Researcher: A binder for this site on the CGGC domain-containing protein faces a mix of charged side chains, small polar residues and exposed loop backbone. All of these interact well with water, so how does a 72-residue helical minibinder compete for them?

The target sequence is: MKKIAVLRCLRVSASCTGSGCLRAMNEKTGAFERYGDETLQAVAFFTCNGCKENKLPNQEGINKKIERIKKINPDALHLSNCTMPKDEGGSRVICPVIKKLEDEFTAAGITVVRGTH

The starting binder is: GMREFYAQFSRRELREYIRATEDFQDDVRSDIRSVRAKNAGKLSPYANYELAMNYDDLANSQEVLDVLRSLL

Folding the sequences together gives this model.
Amino acid sequence: MKKIAVLRCLRVSASCTGSGCLRAMNEKTGAFERYGDETLQAVAFFTCNGCKENKLPNQEGINKKIERIKKINPDALHLSNCTMPKDEGGSRVICPVIKKLEDEFTAAGITVVRGTH
Amino acid sequence: GMREFYAQFSRRELREYIRATEDFQDDVRSDIRSVRAKNAGKLSPYANYELAMNYDDLANSQEVLDVLRSLL
């Protein structure tokens, strides 16, 4: 059994229900194909609030989320596609705030996977 | 409502939200193409459910996108 967490970007929250990411996890499609026949358990689905533009207290809130996810200790954290906006050439470029989270979780021994569906 | 909420945002913030919503729609369209390709034109009840959910995502996100664009 693998414990899976998913992180999404706040900027899509008015449009996104998370259903695409959770459907891909349940069906093991996209980035979740890597798990083969293993049973997956969704242990967290959370939204980054580290952007200045989100009108929320961003640094303290996101630091608390980081500590809570480390305590949950998922086997993998998947970065939803929305955390990697497309540049002018159509290539996905990870958001700098999300990159810091990726580095934090990697340093804590959590496998970070870029992508969901 | 939604217009009142986003009216608080700067033009830079609005552009970032617009771009994010457009990228979300691109991903949904890619998922639609994948569902159709995988089913070779014969859609199971589950494939029809997936398409319906994806089209709902497009319609709802378009409402958000229209509001965001109207504030620029």
């Amino acid at each position: 059994m693998k414990k899976i967490a998913v992180l999404r970007c706040l900027r899509v929250s008015a449009s996104c229900t998370g259903s695409g990411c959770l459907r891909a996890m349940n069906e093991k499609t996209g980035a979740f194909e890597r798990y083969g026949d293993e049973t997956l358990q969704a242990v967290a689905f959370f939204t980054c609030n580290g952007c200045k533009e989100n009108k929320l207290p961003n640094q303290e809130g996101i630091n608390k989320k980081i500590e809570r996810i480390k305590k949950i200790n998922p086997d993998a954290l998947h970065l939803s596609n929305c955390t990697m906006p497309k540049d002018e050439g159509g290539s996905r470029v990870i958001c700098p705030v999300i990159k810091k989270l990726e580095d934090e979780f990697t340093a804590a021994g959590i496998t970070v996977v870029r992508g969901t569906h | 409502g939604m217009r009142e909420f986003y009216a608080q945002f700067s033009r830079r913030e609005l552009r970032e939200y617009i771009r994010a919503t457009e990228d979300f729609q691109d991903d949904v369209r890619s998922d639609i193409r994948s569902v159709r390709a995988k089913n070779a034109g014969k859609l199971s009840p589950y494939a029809n459910y997936e398409l319906a959910m994806n089209y709902d995502d497009l319609a709802n996100s378009q409402e958000v996108l229209d509001v965001l664009r109207s504030l620029l």

Modeller: It has to repay the water it displaces with complementary charge, hydrogen bonds and shape. Every structure and binding effect here is computed, not measured. Each trial mutates the best binder so far, the incumbent, and is compared with it.

Researcher: How does D23A affect the starting binder?

Modeller: The variant probably underperforms it. The binder's Asp23, in helix 2, lies against the target's Lys86 and hydrogen-bonds to its backbone. An alanine side chain cannot make that bond, which may explain the loss, though the variant has no reliable placement on the target.

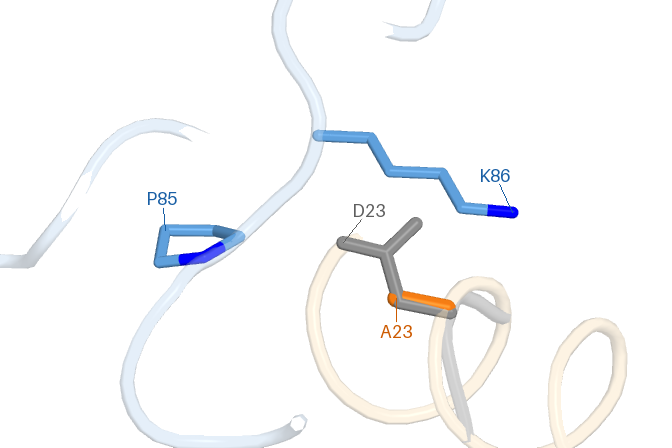
D23A overlaid on the earlier pose, with the old side chain gray, the new one orange, and target Pro85 and Lys86 blue. Each close-up shows one of several predicted models, with close polar atoms joined by dashes; the text goes by what most predictions agree on, which may be fewer bonds.

Researcher: True or false: D31P would cost the binder some of its binding.

Modeller: True, binding is predicted to fall. Asp31 in binder helix 2 hydrogen-bonds to target His117, and with proline the bound arrangement becomes uncertain. Proline cannot replace that bond and tends to disrupt helices, so either effect could contribute.

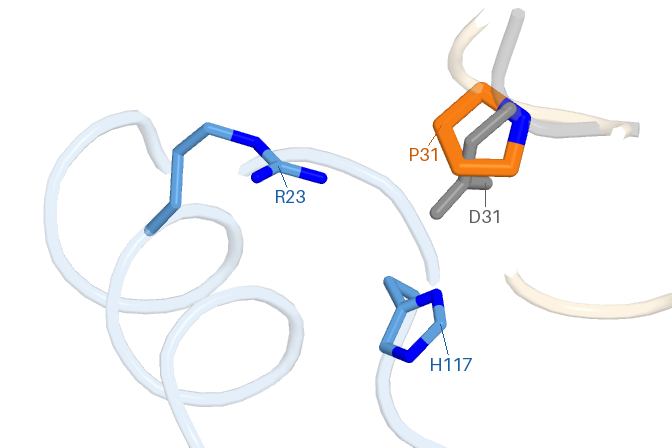
D31P beside target Arg23 and His117.

Researcher: Is the interaction likely to be reinforced by S61W?

Modeller: No, likely undermined. Ser61 in binder helix 3 only grazes target Ser15. The variant cannot be placed with confidence, but a plausible reading is that tryptophan needs more room than this spot beside the target loop offers.

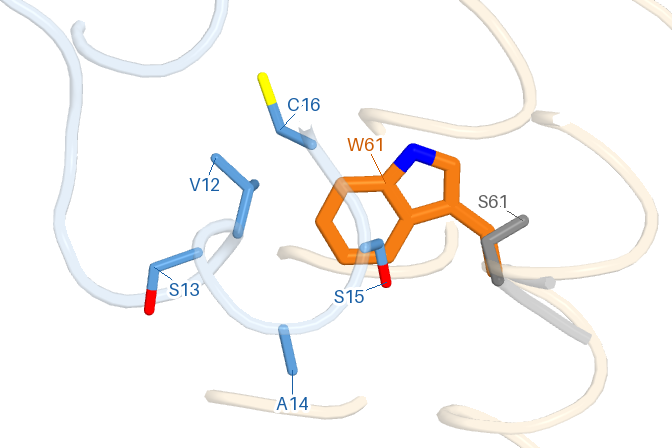
S61W overlaid on the earlier pose, with target residues Val12 through Cys16.

Researcher: Where does the N54Q variant land relative to the incumbent?

Modeller: Above it in the predictions, so N54Q is carried forward. Position 54 in binder helix 3 makes only glancing contact with target Arg23, before and after. Glutamine extends the same amide by one carbon, but the contacts do not explain the gain.

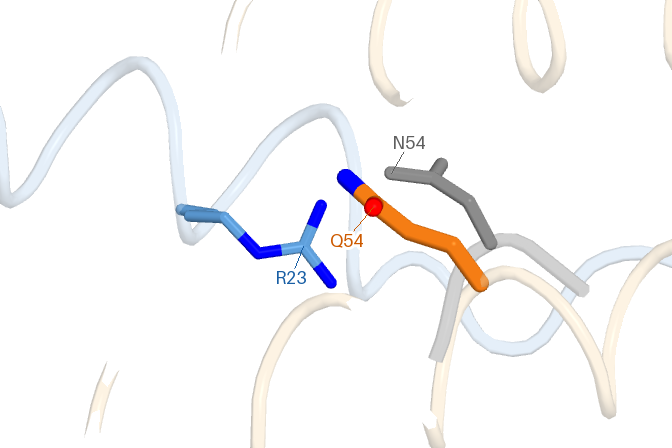
N54Q beside target Arg23.

Researcher: Could F9L/Y17L/E50Q give the binder a tighter hold?

Modeller: No, a much looser predicted hold, with no dependable pose. In the incumbent, the binder's loop residue Phe9 rests on target Lys55, and its helix 2 Tyr17 on target Arg11. Losing those rings may outweigh any relief from neutralizing binder Glu50, which sits near the target's equally negative Glu27. The individual effects cannot be separated.

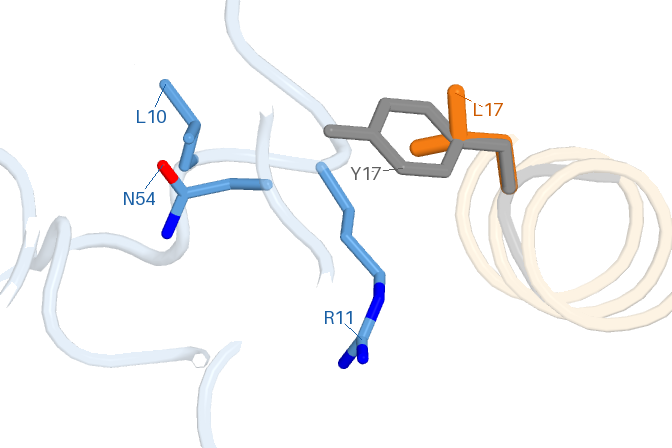
Y17L overlaid on the earlier pose, with target Leu10, Arg11 and Asn54.

Researcher: Rank E50F/D57E against the incumbent: which binds more strongly?

Modeller: The variant is predicted to be stronger, and both helix 3 mutations stay. Binder Phe50 replaces an acid near target Glu27 with a ring lying across target Ser19, Gly20 and Arg23. Where binder Asp57 scarcely reaches target Thr17 and Ser19, the longer Glu57 hydrogen-bonds to both, including the Thr17 backbone. Either change could be responsible.

Elsewhere, binder Phe24 gains packing with target Val12, and binder Gln54 a hydrogen bond to target Ser19. The binder's Glu16 and Val64 lose their packing against target Arg11 and Ala14, respectively.

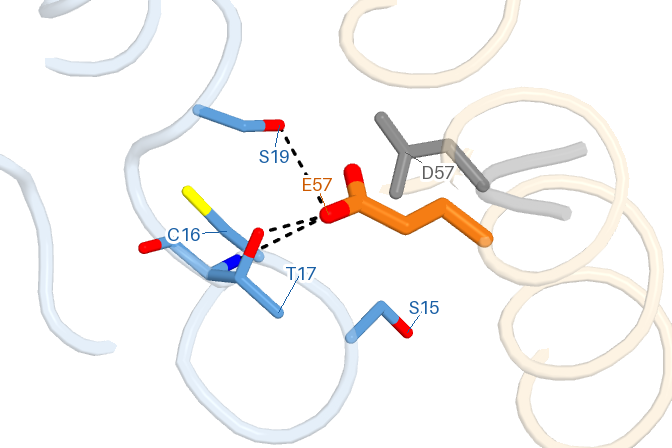
D57E with target Ser15, Cys16, Thr17 and Ser19.

Researcher: Evaluate F5M/R12G/D23E against the incumbent.

Modeller: It probably underperforms by a wide margin. In binder helix 1, Met5 loses phenylalanine's faint contact with target Asn54. Binder Gly12 gives up a salt bridge to target Glu53 and may loosen helix 2. Binder Glu23 keeps the backbone bond to target Lys86 and also meets the adjacent Pro85, but binder Asp26 loses its salt bridge to that lysine, and binder Phe9 comes off target Lys55. No single mutation can be blamed.

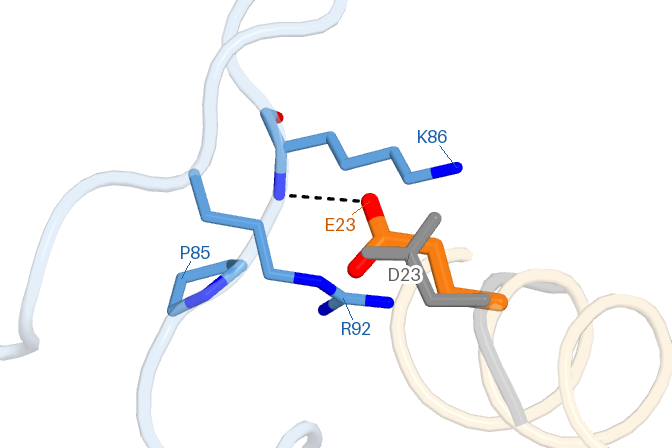
D23E with target Pro85, Lys86 and Arg92.

Researcher: True or false: E16K/F50R would cost some binding.

Modeller: True, the predicted loss is large, and the variant's placement is uncertain. Binder Glu16, although near target Glu53, forms a salt bridge with target Arg11, while binder Phe50 covers target Ser19, Gly20 and Arg23. Each mutation would put a positive charge near a target arginine, so repulsion is a reasonable suspect.

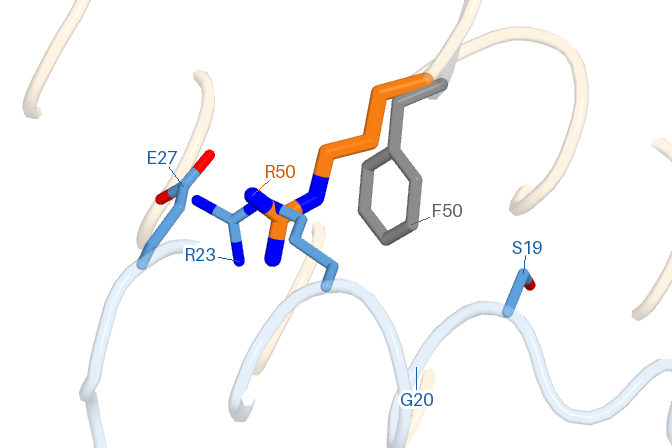
F50R overlaid on the earlier pose, with target Ser19, Gly20, Arg23 and Glu27.

Researcher: Is S34D likely to reinforce the interaction?

Modeller: Yes, it is likely reinforced, and S34D joins the incumbent. Ser34 in binder helix 2 has no consistent partner, whereas aspartate forms a salt bridge with target Arg23. Binder Asn60 also gains a hydrogen bond to target Ser15. The benefit plausibly comes from giving an idle position a complementary charge.

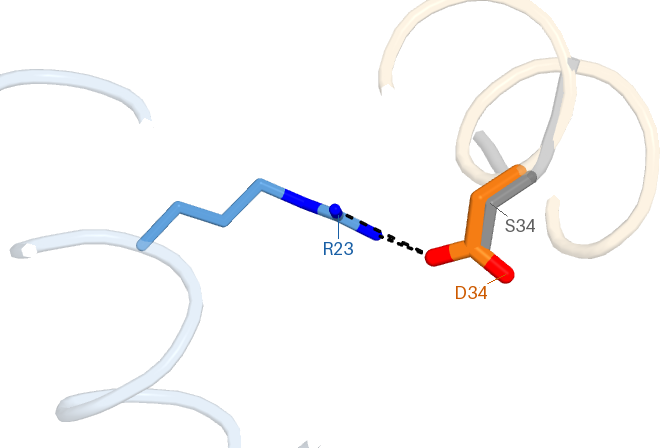
S34D beside target Arg23.

Researcher: Where does D27I land relative to the incumbent?

Modeller: Far below it, by prediction. Asp27 in binder helix 2 hydrogen-bonds to the target's Asn81, pairs with its Arg92 and nestles against its His117. No trustworthy pose emerges with isoleucine, probably because a hydrocarbon side chain cannot satisfy those polar partners.

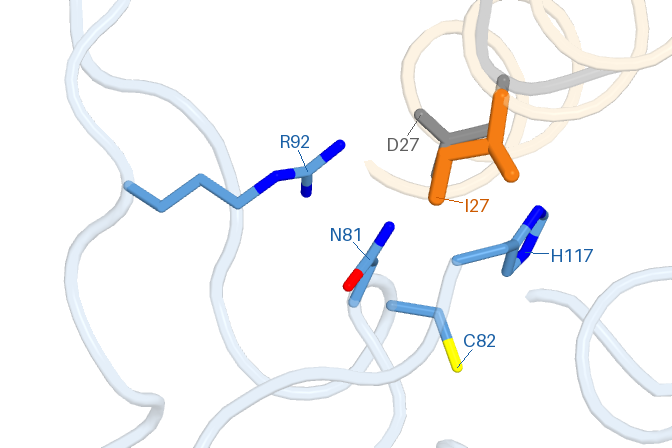
D27I overlaid on the earlier pose, with target Asn81, Cys82, Arg92 and His117.

Researcher: Could Q8R/D31M/V64I tighten the hold?

Modeller: No, the modelled hold is looser. Binder Arg8 brushes target Lys55, where glutamine has no steady contact, and binder Ile64 sits more fully against target Ala14 than valine does. Binder Met31 touches target Gly20 and His117 but forfeits the hydrogen bond to the histidine. The binder also loses Asp27's bond to target Asn81 and Asp34's bridge to target Arg23. Those losses seem to outweigh both the added packing and the easing of a like-charge contact between binder Glu13 and target Glu53.

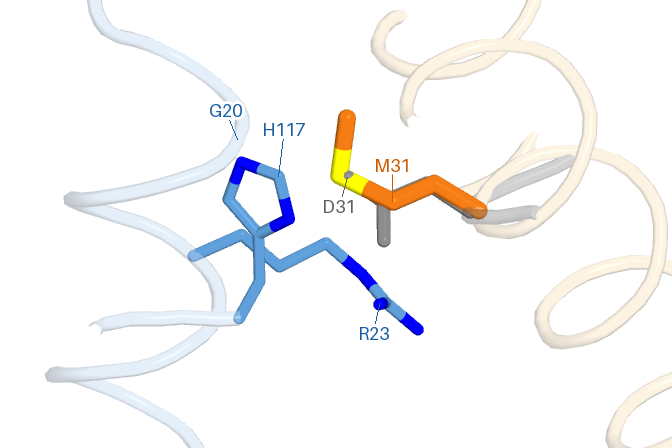
D31M with target Gly20, Arg23 and His117.

Researcher: Which binds more strongly, S61Y or the incumbent?

Modeller: The incumbent, by a large predicted margin. Binder Ser61 still only skims target Ser15, and the tyrosine variant finds no convincing pose. Together with the tryptophan result, this suggests that bulky aromatics do not fit here: a light contact need not mean spare room.

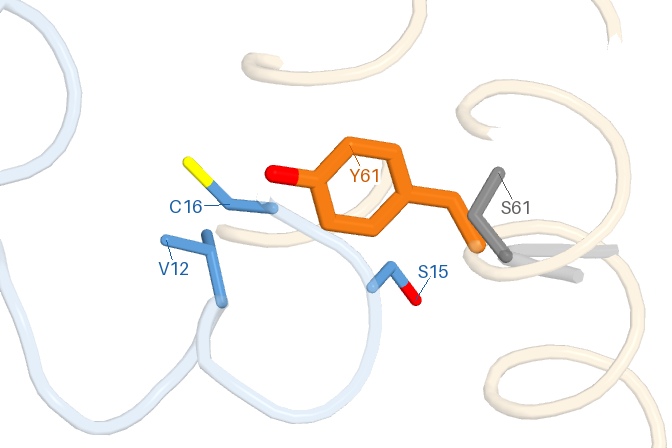
S61Y overlaid on the earlier pose, with target Val12, Ser15 and Cys16.

Researcher: How does R12Y/A20R compare with the incumbent?

Modeller: It probably underperforms badly, and its bound geometry is unresolved. In the incumbent's helix 2, Arg12 pairs with target Glu53 and Ala20 tucks against target Arg11. Tyrosine removes the charge from that pair, while arginine at 20 would bring bulk and like charge to a close contact. Either could do the damage.

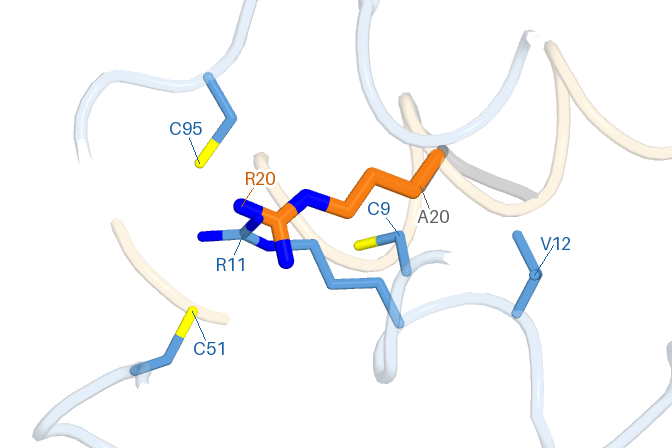
A20R overlaid on the earlier pose, with target Cys9, Arg11, Val12, Cys51 and Cys95.

Researcher: True or false: R36Y would weaken binding.

Modeller: True, computed binding drops sharply, with no reliable pose. Arg36 in binder helix 2 has no lasting contact with the target, so the contacts do not explain this. An effect on the binder's own fold is possible.

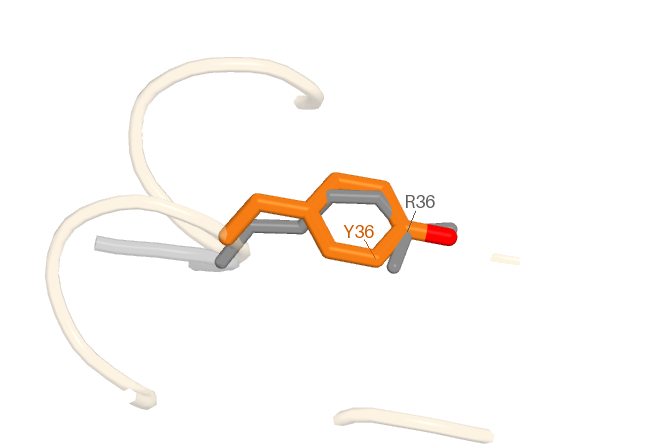
R36Y, with no target residue close enough to be drawn.

Researcher: Is the interaction likely to be reinforced by Q8E/T21Q/Q54H?

Modeller: Yes, likely reinforced, and all three are carried forward. Binder Gln21 hydrogen-bonds to the backbone of target Arg11, a residue that threonine hardly reaches. Binder His54 keeps glutamine's bond to target Ser19, settles against that residue and adds a bond to target Arg23. Binder Glu8 just brushes target Lys55.

The binder also gains a salt bridge from Lys38 to target Glu27 and a hydrogen bond from Tyr46 to target Asn26. Against that, its Asp34 now lies near target Glu27, its Phe50 leaves target Gly20, and its Asn60 loses bonds to target Ala14 and Ser15. The new polar contacts may tip the balance, but no mutation is isolated.

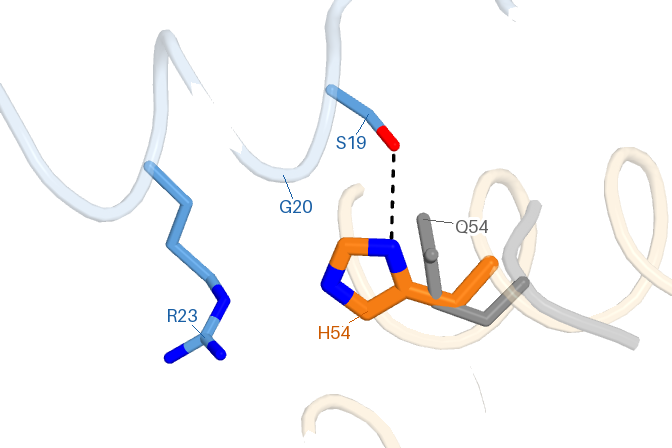
Q54H with target Ser19, Gly20 and Arg23.

Researcher: Where does E16Q/Y17E/K42G land?

Modeller: Far below the incumbent in the predictions. Binder Glu16 and Tyr17 engage target Arg11 through charge and packing, and neither replacement keeps a steady contact. Binder position 42, in a loop, has none before or after. Binder Asp27 also loses its bond to target Asn81, and binder Tyr46 its packing with target Glu27. Weaker engagement of the arginine is a likely cause, though glycine could also alter the loop.

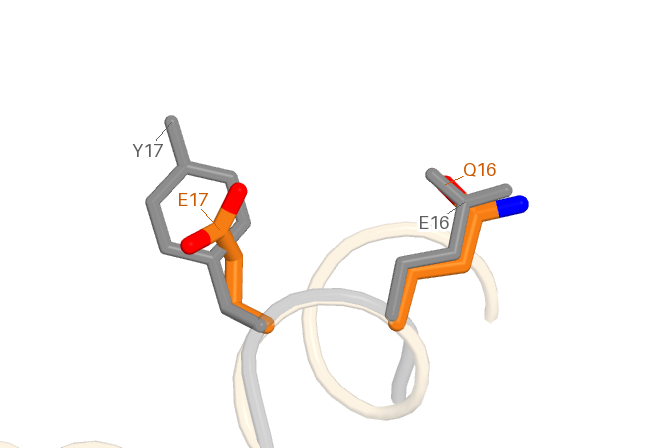
Y17E and E16Q, with the old binder overlaid on the new pose and no target residue close enough to be drawn.

Researcher: Could D34R/F50E give a tighter hold?

Modeller: No, a far looser one is expected. Binder Arg34 abandons the salt bridge to target Arg23 and merely grazes target His117. Binder Glu50 forms its own bridge to that arginine, but loses the ring's contact with target Ser19 and sits near target Glu27. The binder's Asp31 bridge and Val35 packing with target Arg23 also go, as does its Phe24 contact with target Val12. The new ion pair apparently cannot replace that network.

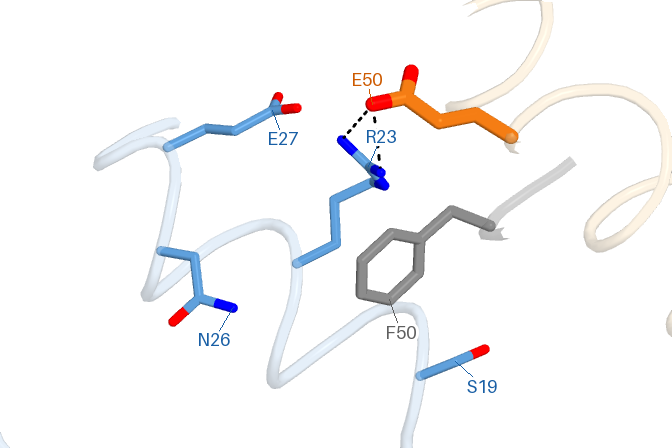
F50E with target Ser19, Arg23, Asn26 and Glu27.

Researcher: Rank E8L against the incumbent.

Modeller: The incumbent is predicted to bind far more strongly. Glu8 in binder helix 1 has only marginal contact with target Lys55, and the leucine variant cannot be placed reliably. Since earlier incumbents carry glutamine here, the position may prefer a polar residue, but the contacts do not account for so large a drop.

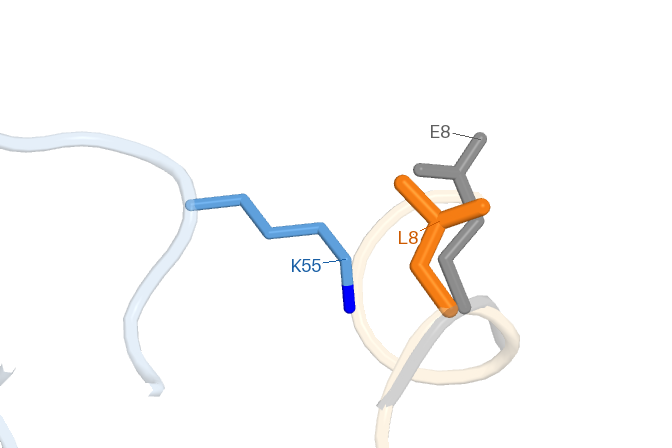
E8L overlaid on the earlier pose, beside target Lys55.

Researcher: Which design is best overall?

Modeller: The one carrying Q8E/T21Q/S34D/E50F/N54H/D57E relative to the start. It is predicted to bind far better than the starting binder, and its interface is modelled with confidence.

Its sequence is: GMREFYAEFSRRELREYIRAQEDFQDDVRSDIRDVRAKNAGKLSPYANYFLAMHYDELANSQEVLDVLRSLL

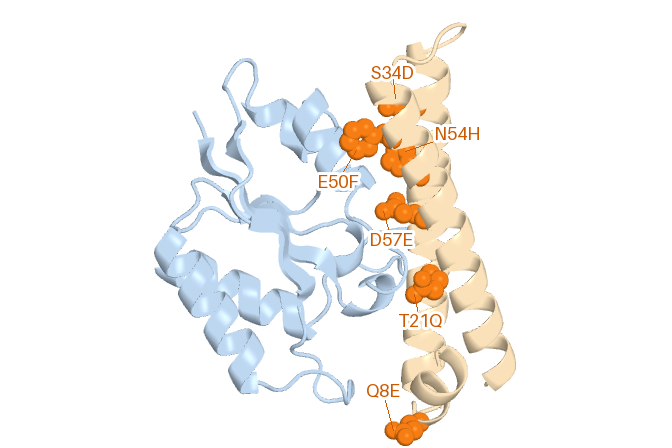
The whole final complex, with the target pale blue, the binder pale orange and side chains that differ from the start as orange spheres.

Researcher: What does this target want from a binder?

Modeller: The predictions favor an acidic face on binder helix 2. Its Asp23 and Asp26 meet target Lys86, its Asp27 meets target Asn81 and Arg92, and its Asp31 and Asp34 share target Arg23, with Asp31 also bonding to target His117. Earlier in that helix, the binder surrounds target Arg11 with acidic Glu16, aromatic Tyr17, small Ala20 and hydrogen-bonding Gln21, while its Phe24 covers target Val12, Ser15 and Cys16.

On binder helix 3, they favor aromatic Phe50 and hydrogen-bonding His54 against target Ser19 and Arg23, and a glutamate at 57 long enough to reach the backbone of target Thr17 and Gly18. Binder Tyr46 adds bonds to target Asn26 and Glu27. Several of these preferences rest on grouped mutations or on modelled contacts alone.

In the binder, the predictions disfavor stripping the helix 2 aspartates, placing bulky aromatics at 61 and, less certainly, adding positive charge at 16, 20, 34 or 50. They also favor keeping Arg36 and a polar residue at 8, even though those positions make little or no contact with the target.